Editing an antibody against a Dermabacter WXG100 protein

The surface covered by this antibody Fv was a helical face of a WXG100 family type VII secretion target from Dermabacter, mixing charged and polar side chains with small nonpolar patches. All structures and binding effects here were computed, not measured, and could be mistaken.

Target sequence: MMKGMDPGSVETMAGELESLAVSLRDTGSNAVNMVQSLEWAGEDRENFLAQLGTLAHAGDDNAARLGLLAENARGQVAEQRAASSAG

Starting antibody: VH: QVQLVQSGAEVKKPGASVKVSCKASGYTFRVYYMHWVRQAPGQGLEWMGNIFPSSGNTNYAEKFKNRVTMTRDTSISTAYMELSRLRSDDTAVYYCARNYASYRLDYWGQGTLVTVSS VL: DIVMTQSPLSLPVTPGEPASISCRSSQNLADINGNTYLEWYLQKPGQSPQLLIYKVSNRASGVPDRFSGSGSGTDFTLKISRVEAEDVGVYYCFQDTYVPFTFGQGTKVEIK

Predicted starting complex, target first:
């Protein structure tokens, strides 16, 4: 896929992937922060926070995958530019 | 490549505050959690907390909750950890560490020695 | 807070021989989906810590295959099949299943 796209389009896609990664982590972070700010105590609160923690881990893993794809895409553009400049 | 470069060593008196910086490069700063971990001389590692740079949301270990403030400036890709009301047992090397995924700490700063003495 | 207890705290080794480090948690580290977020870090003398193992048994990039992690629930083990001189340092287990995240007290591995 990347070898069929111009460098400018690849850079734009990488930026969008990073924005999606931020959104996944912001959602998890905001959800945990909201529950932590409530006047709520006891075992039910701790169980609910544990479930949010599980979702936050899943979101964090998916955000990392998006970030890696963006990083790889930018690496291919940098390689193309270096090869063109050397050539 | 990914680098985390921390501010230099500090000497403080009891009761003062210290603010350690951690400048990130080689990756998109706002996308990854930053963690702070300390190590007293001859002792083990102790997790202090983390911050998500995009939102500024933090999680603190209970031990530090009332004395630590973690912040960031995304325009210069820099995280900060401030510890107040210092006492001699706060003498330690303070590390920042990048969270890759599921809080895997894959890159660490070089550490900042903070010495608290009268 | 989840307490992580390592044993032994000091581990003198002979190069070429195996080594094993135990880490026990005060609570089960599996989340509701069965994922266990248990890592191992090595801090070589004078250096910052480095990640060796994540999610119990996965080697981080560049970590030699002589390092392996295993375990579940509350009991976890790091093994070095054949210790080399560059493996000296302090090994820490770390749990990040539940906030606040916590380290074990460390196991110092040194050549005897």

Antibody residues are marked HC (heavy chain) or LC (light chain), and unmarked residues belong to the target. Numbering is sequential along each chain. Each mutant was made from the running best, initially the starting antibody.

Mutant 1 combined HC Y33D + HC S55N + LC F101Y. HC Tyr33 had grazed Arg25, Ser29 and Asp60, HC Ser55 had brushed Asp26, Ser29 and Asn30, and LC Phe101 had lacked a stable contact. The variant was a keeper, predicted to bind better, and became the running best. HC Asp33 formed a salt bridge with Arg25, HC Asn55 hydrogen-bonded to Asp26, Ser29 and Asn30, and LC Tyr101 skimmed His57. The amide's longer reach plausibly helped, though no edit was tested alone.

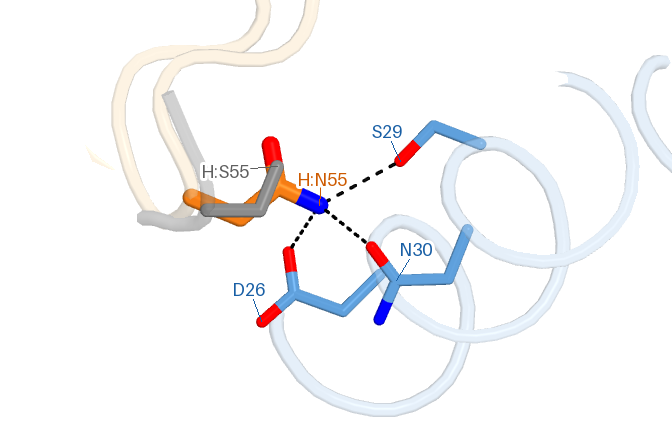
HC S55N, with the old side chain gray, the new one orange, and target Asp26, Ser29 and Asn30 blue. These views use one predicted model apiece and draw its polar contacts as dashes; the text goes by what most predictions agree on, which may be fewer bonds.

Mutant 2 carried HC Y27D + HC N57H. HC Tyr27 had grazed Glu71, while HC Asn57 in CDR-H2 had hydrogen-bonded to Ser29 and Asn30 and rested against Asn33. The variant showed poorer predicted binding and was discarded. HC Asp27 remained marginal, and HC His57 lay against Asn30 and Asn33 without hydrogen bonds. A ring may fit this polar patch less well than an amide.

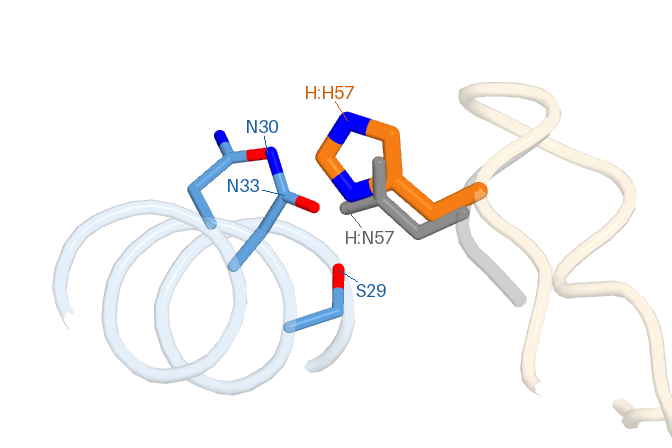
HC N57H with target Ser29, Asn30 and Asn33.

Mutant 3 introduced HC R30F + HC F52H + HC A101R. HC Arg30 had leaned on Val22 and HC Phe52 on Ser29, while HC Ala101 had brushed Asp61 and Ala64. Per the model, the edits probably impaired recognition severely, and they were dropped. No reliable bound arrangement emerged, so contacts could not explain the loss.

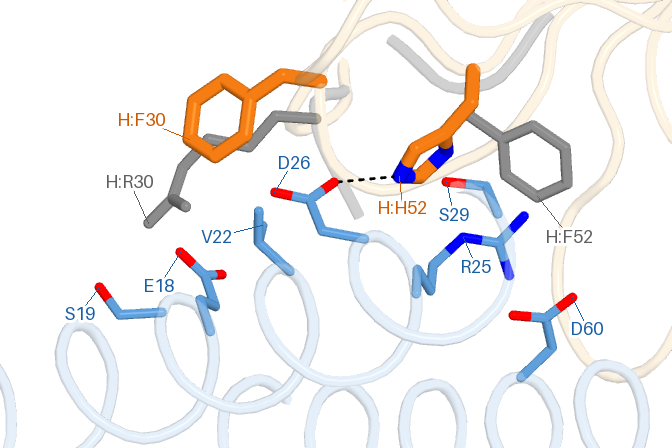
HC F52H + HC R30F with target residues including Val22, Arg25 and Ser29.

Mutant 4 was HC S102L, in CDR-H3, where the serine had hydrogen-bonded to Asp61 through both backbone and side chain. According to the prediction, it bound worse than the running best and was set aside. HC Leu102 pressed against Asp61 and Ala64 without those bonds. Nonpolar contact was probably a poor substitute for a hydroxyl beside a carboxylate.

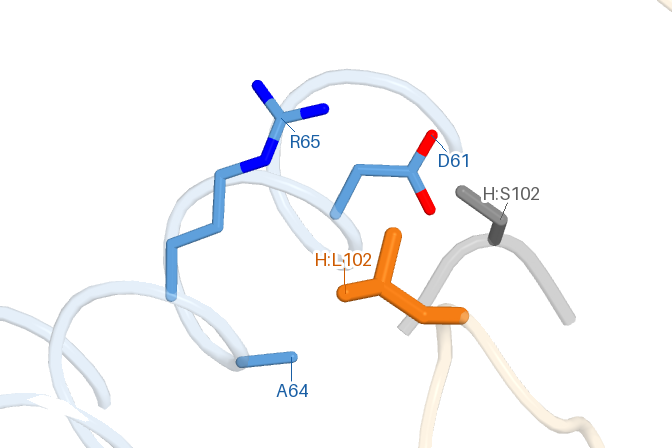
HC S102L with target Asp61, Ala64 and Arg65.

Mutant 5 joined HC D33E + HC N59E + LC D31A. HC Asp33 had paired with Arg25, HC Asn59 had grazed Gln36, and LC Asp31 had rested on Thr54. Carrying these edits, the antibody was predicted to be a weaker binder than the running best, which stayed. HC Glu33 lost the salt bridge and sat near the likewise negative Asp60, while HC Glu59 only brushed Val32 and LC Ala31 only skimmed Thr54. Charge repulsion or lost packing could have contributed.

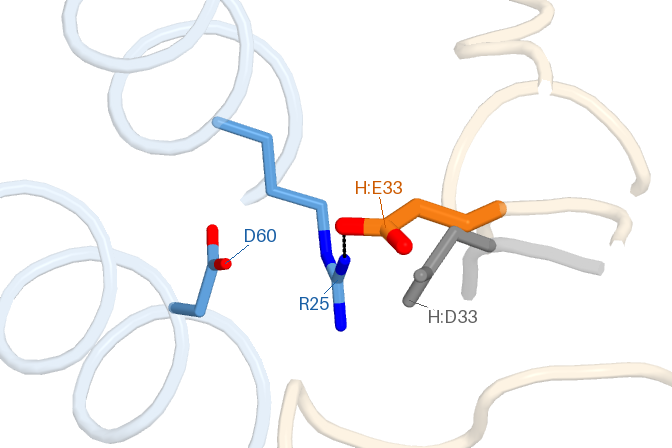
HC D33E with target Arg25 and Asp60.

Mutant 6 paired HC N57H + LC Y37E. HC Asn57 had bonded to Ser29 and Asn30, and LC Tyr37 had lain against His57. Modeling suggested that the antibody lost affinity, so neither edit stayed. This time HC His57 kept the hydrogen bonds, and LC Glu37 still met His57. The contacts left the loss unexplained, although extra negative charge may have been unwelcome on this acidic helix.

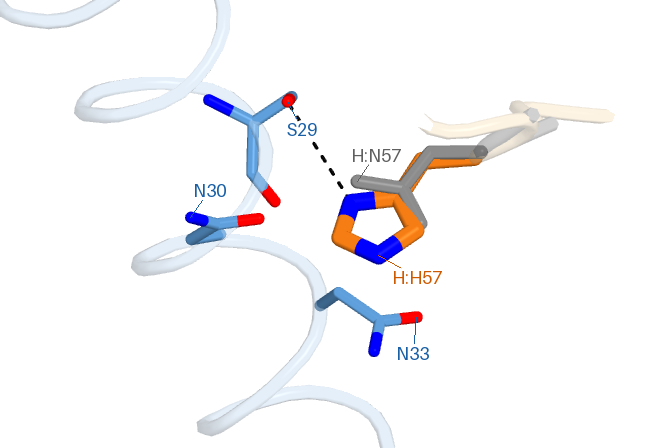
HC N57H beside target Ser29, Asn30 and Asn33.

Mutant 7 comprised HC T28V + HC D33N + LC D96E. HC Thr28 had hydrogen-bonded to Glu18, HC Asp33 had paired with Arg25, and the LC Asp96 backbone had bonded to His57. The variant brought no predicted gain or loss and was not adopted. HC Val28 kept only packing with Glu18, HC Asn33 hydrogen-bonded to and lay against Arg25, and LC Glu96 retained the backbone bond. The salt bridge therefore seemed replaceable.

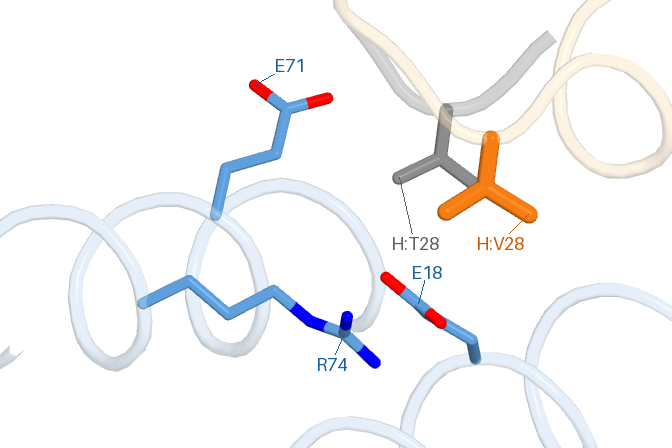
HC T28V with target Glu18, Glu71 and Arg74.

Mutant 8 carried HC D33E + HC A101G. HC Asp33 had held the Arg25 salt bridge, and HC Ala101 had grazed Asp61 and Ala64. The variant showed better predicted binding and became the running best. HC Glu33 again sat near Asp60 and HC Gly101 made only faint contacts, but their neighbors gained. HC Tyr32 settled against Arg25, while HC Tyr100 met Glu71 and bonded to Arg25 through its backbone. Glycine may have let CDR-H3 settle more closely, though its effect was not isolated.

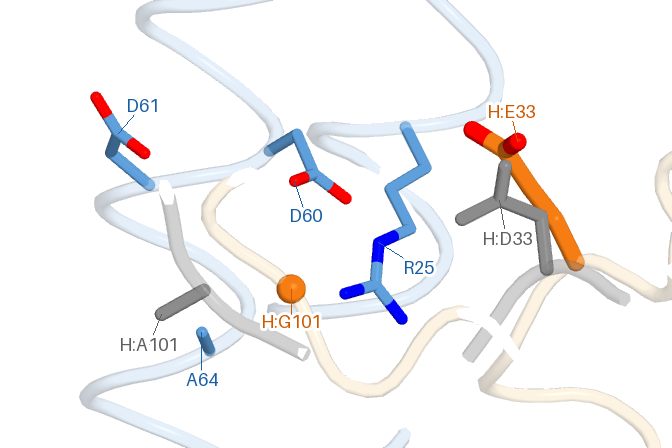
HC A101G + HC D33E with target Arg25, Asp60, Asp61 and Ala64.

Mutant 9 combined HC F52N + LC D96G. HC Phe52 had covered Ser29, and the LC Asp96 backbone had bonded to His57. Per the model, the pair probably impaired recognition, and it was dropped. HC Asn52 hydrogen-bonded to Asp26, but HC Asn55 lost its bonds to Asp26 and Ser29, and LC Gly96 only grazed His57. Removing the ring may have unsettled the neighboring polar network.

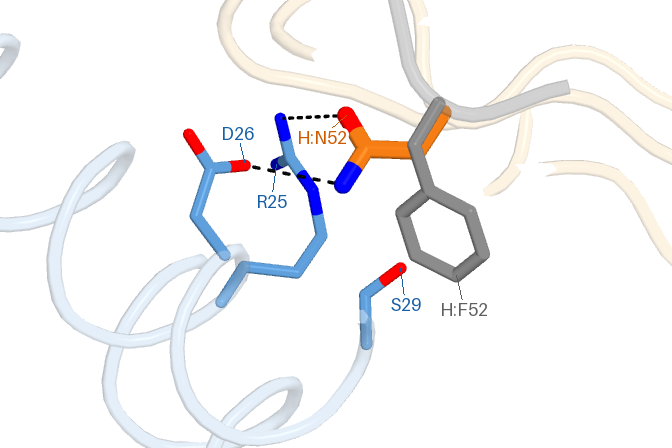
HC F52N with target Arg25, Asp26 and Ser29.

Mutant 10 introduced HC F52Y + HC N55S + HC N99G. HC Phe52 had rested on Ser29, HC Asn55 had bonded to Asp26, Ser29 and Asn30, and HC Asn99 had brushed Arg25 and Asp60. According to the prediction, it bound far worse than the running best and was rejected. HC Tyr52 reached Arg25 and bonded to Asp60, but HC Ser55 lost the amide's bonds and HC Gly99 made no lasting contact. HC Tyr32 and HC Tyr100 also lost contacts with Arg25. These losses likely outweighed the new bond.

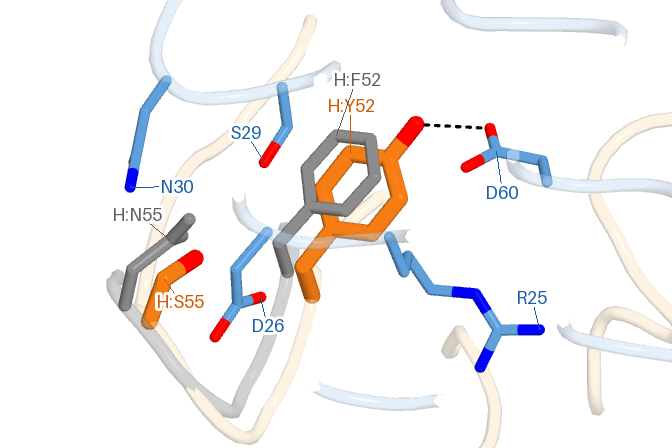
HC N55S + HC F52Y with target Arg25, Asp26, Ser29, Asn30 and Asp60.

Mutant 11 was LC Y98F, in CDR-L3, where the tyrosine had touched Ala50. Carrying it, the antibody was expected to bind no differently from the running best, which stayed. LC Phe98 had no persistent contact, suggesting that the touch on Ala50 mattered little.

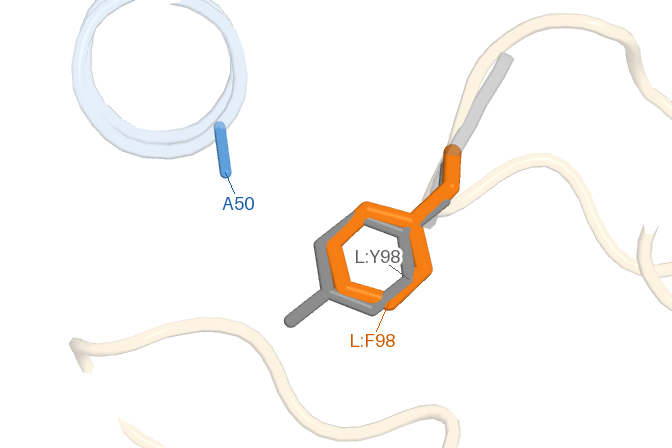
LC Y98F with target Ala50.

Mutant 12 was HC F52Y alone, adding a hydroxyl to the ring that had covered Ser29. Modeling suggested that the antibody lost affinity, and the edit was discarded. HC Tyr52 met Arg25 and bonded to Asp60, and HC Glu33 gained a salt bridge with Arg25. However, HC Tyr32 and HC Tyr100 again lost contacts with that arginine. The new polar interactions apparently displaced a better arrangement.

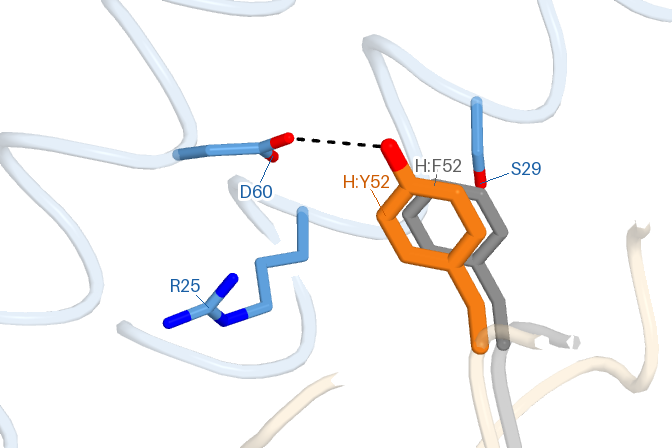
HC F52Y with target Arg25, Ser29 and Asp60.

Mutant 13 joined HC Y32Q + HC Y103W + LC Y37L. HC Tyr32 had engaged Arg25 and Glu71, HC Tyr103 had met His57 and Asp60, and LC Tyr37 had contacted His57 and Asp61. The variant was one to drop, predicted to bind far worse. It could not be placed dependably on the target, so the cause stayed unclear, though the tyrosines probably mattered as a group.

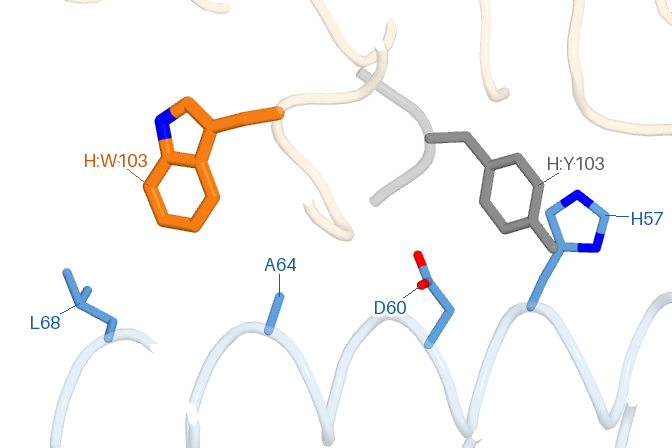
HC Y103W, laid onto the earlier design's pose, with target His57, Asp60, Ala64 and Leu68.

Mutant 14 carried HC N59Y + HC S102A + LC Y37F. HC Asn59 had hydrogen-bonded to Gln36, and both HC Ser102 and LC Tyr37 to Asp61. The variant showed poorer computed binding and was not kept. HC Tyr59 merely leaned on Gln36, HC Ala102 kept the backbone bond to Asp60, and LC Phe37 stayed against His57. Asp61 lost its hydroxyl partners and its salt bridge with LC Lys55, a likely source of the decline.

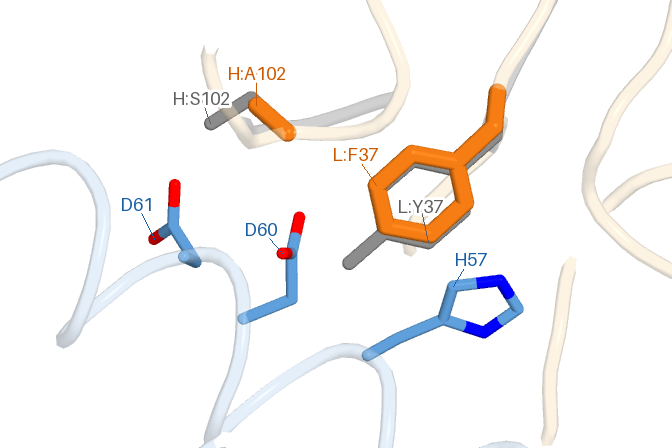
HC S102A + LC Y37F with target His57, Asp60 and Asp61.

Mutant 15 was HC S102W, replacing a serine that had bonded to Asp60 by its backbone and Asp61 by its hydroxyl. Per the model, the edit probably impaired recognition greatly, and it was rejected. HC Trp102 lay against Asp61 and Arg65 without either bond, and HC Tyr100 and HC Tyr103 lost backbone bonds too. Beyond removing the hydroxyl, the bulky ring probably displaced the loop.

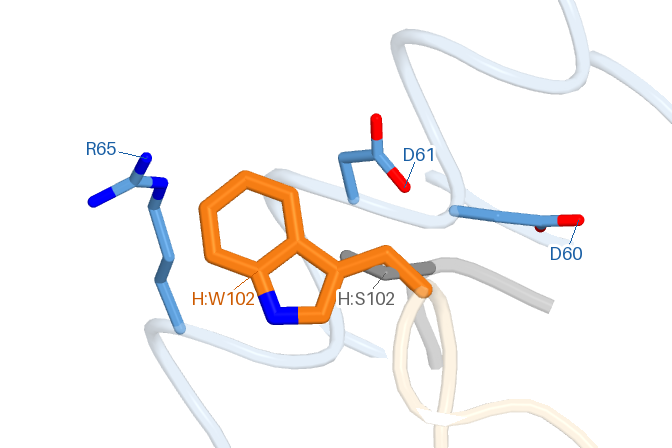
HC S102W with target Asp60, Asp61 and Arg65.

Mutant 16 was LC D96G alone, in CDR-L3, where the aspartate had bonded to His57 through its backbone. According to the prediction, it bound better than the running best and took its place. LC Gly96 kept that bond, HC Phe52 gained contact with Arg25, and HC Tyr100 met Ala64 and bonded to the Leu68 backbone, although HC Tyr103 lost its bond to Asp60. Shedding a charge or adding flexibility may have eased the fit. This also pointed to HC F52N as the liability in mutant 9.

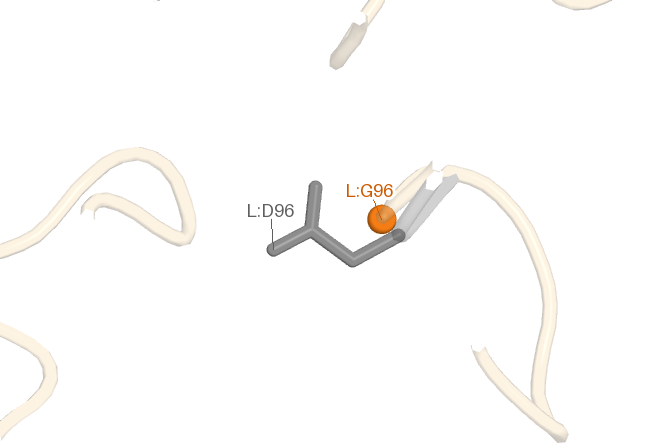
LC D96G, with no target residue close enough to be drawn.

Mutant 17 combined HC V31T + HC F52D + HC Y100W. HC Val31 had contacted Glu18, Val22 and Arg25, HC Phe52 had covered Arg25 and Ser29, and HC Tyr100 had engaged Arg25, Ala64 and Leu68. Carrying these edits, the antibody was predicted to be a far weaker binder than the running best, which stayed. HC Thr31 preserved its contacts, while HC Trp100 lay on Ala64 and Leu68 without hydrogen bonds. HC Asp52 paired with Arg25 and bonded to Ser29 but sat close to Asp26. Repulsion and lost interactions probably outweighed the salt bridge.

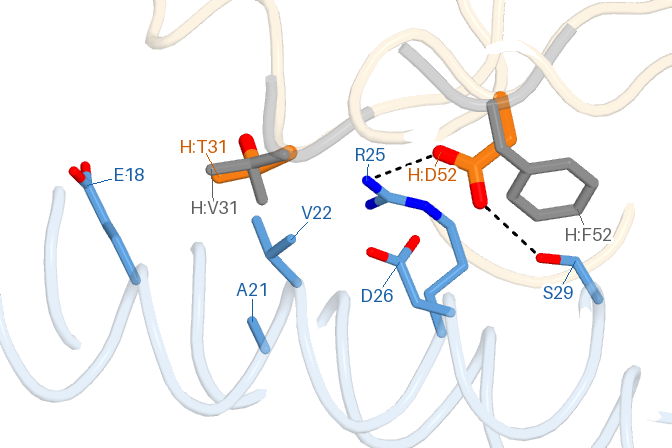
HC V31T + HC F52D with target residues including Glu18, Val22, Arg25, Asp26 and Ser29.

Mutant 18 introduced HC E33M + HC Y103G + LC D31L. HC Glu33 had sat near Asp60, HC Tyr103 against His57, and LC Asp31 against Thr54. Modeling suggested that the antibody lost affinity, and the edits were dropped. HC Met33 grazed Arg25 and Asp60, LC Leu31 touched Thr54 and His57, and HC Gly103 fell out of contact. Losing the tyrosine ring may have cost more than relieving the repulsion returned.

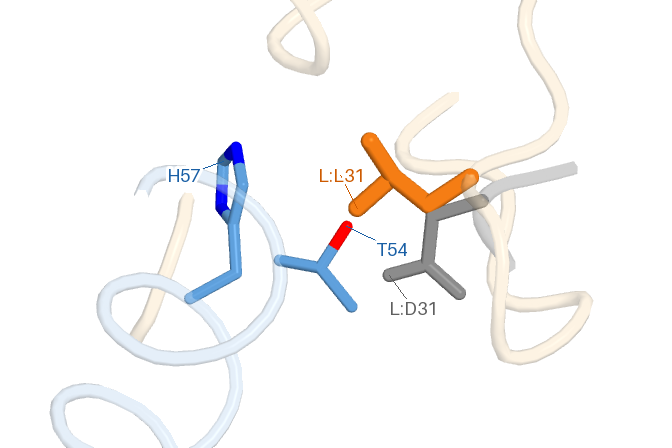
LC D31L with target Thr54 and His57.

The overall best was mutant 16, which differed from the start by HC Y33E + HC S55N + HC A101G + LC D96G + LC F101Y. It was predicted to bind far better than the starting antibody, with moderate confidence in the modeled interface.

Final antibody: VH: QVQLVQSGAEVKKPGASVKVSCKASGYTFRVYEMHWVRQAPGQGLEWMGNIFPSNGNTNYAEKFKNRVTMTRDTSISTAYMELSRLRSDDTAVYYCARNYGSYRLDYWGQGTLVTVSS VL: DIVMTQSPLSLPVTPGEPASISCRSSQNLADINGNTYLEWYLQKPGQSPQLLIYKVSNRASGVPDRFSGSGSGTDFTLKISRVEAEDVGVYYCFQGTYVPYTFGQGTKVEIK

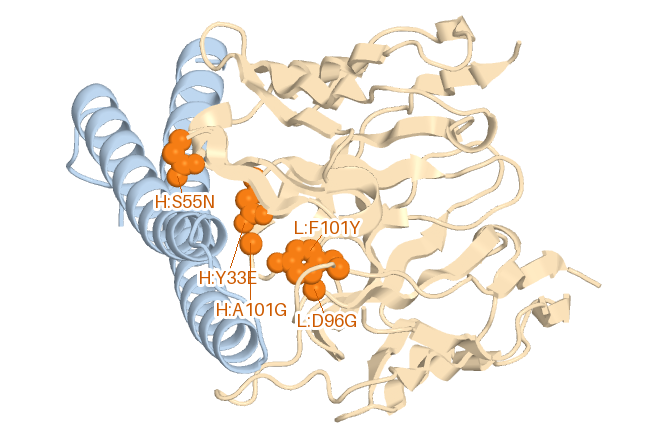
The whole final complex, with the target pale blue, the antibody pale orange, and side chains that differ from the start as orange spheres.

The predictions favored a binder that surrounded Arg25 with HC Tyr32, HC Phe52 and the backbones of HC Val31 and HC Tyr100. They favored amides at HC 55 and HC 57 for the patch of Asp26, Ser29 and Asn30. Asp61 was best served by the small hydroxyl side chain of HC Ser102, alongside LC Tyr37 and LC Lys55, and His57 by the rings of HC Tyr103 and LC Tyr37. Glycine was favored at LC 96 and, together with HC Glu33, at HC 101, while HC 28 and LC 98 seemed tolerant of conservative edits.

The predictions argued against nonpolar bulk at HC 102, against stripping Asp61 of its hydrogen-bond partners, and against every mutant that replaced HC Phe52 or HC Asn57. On this surface, they favored preserving the polar network and the rings around it over adding a salt bridge or hydrogen bond at their expense.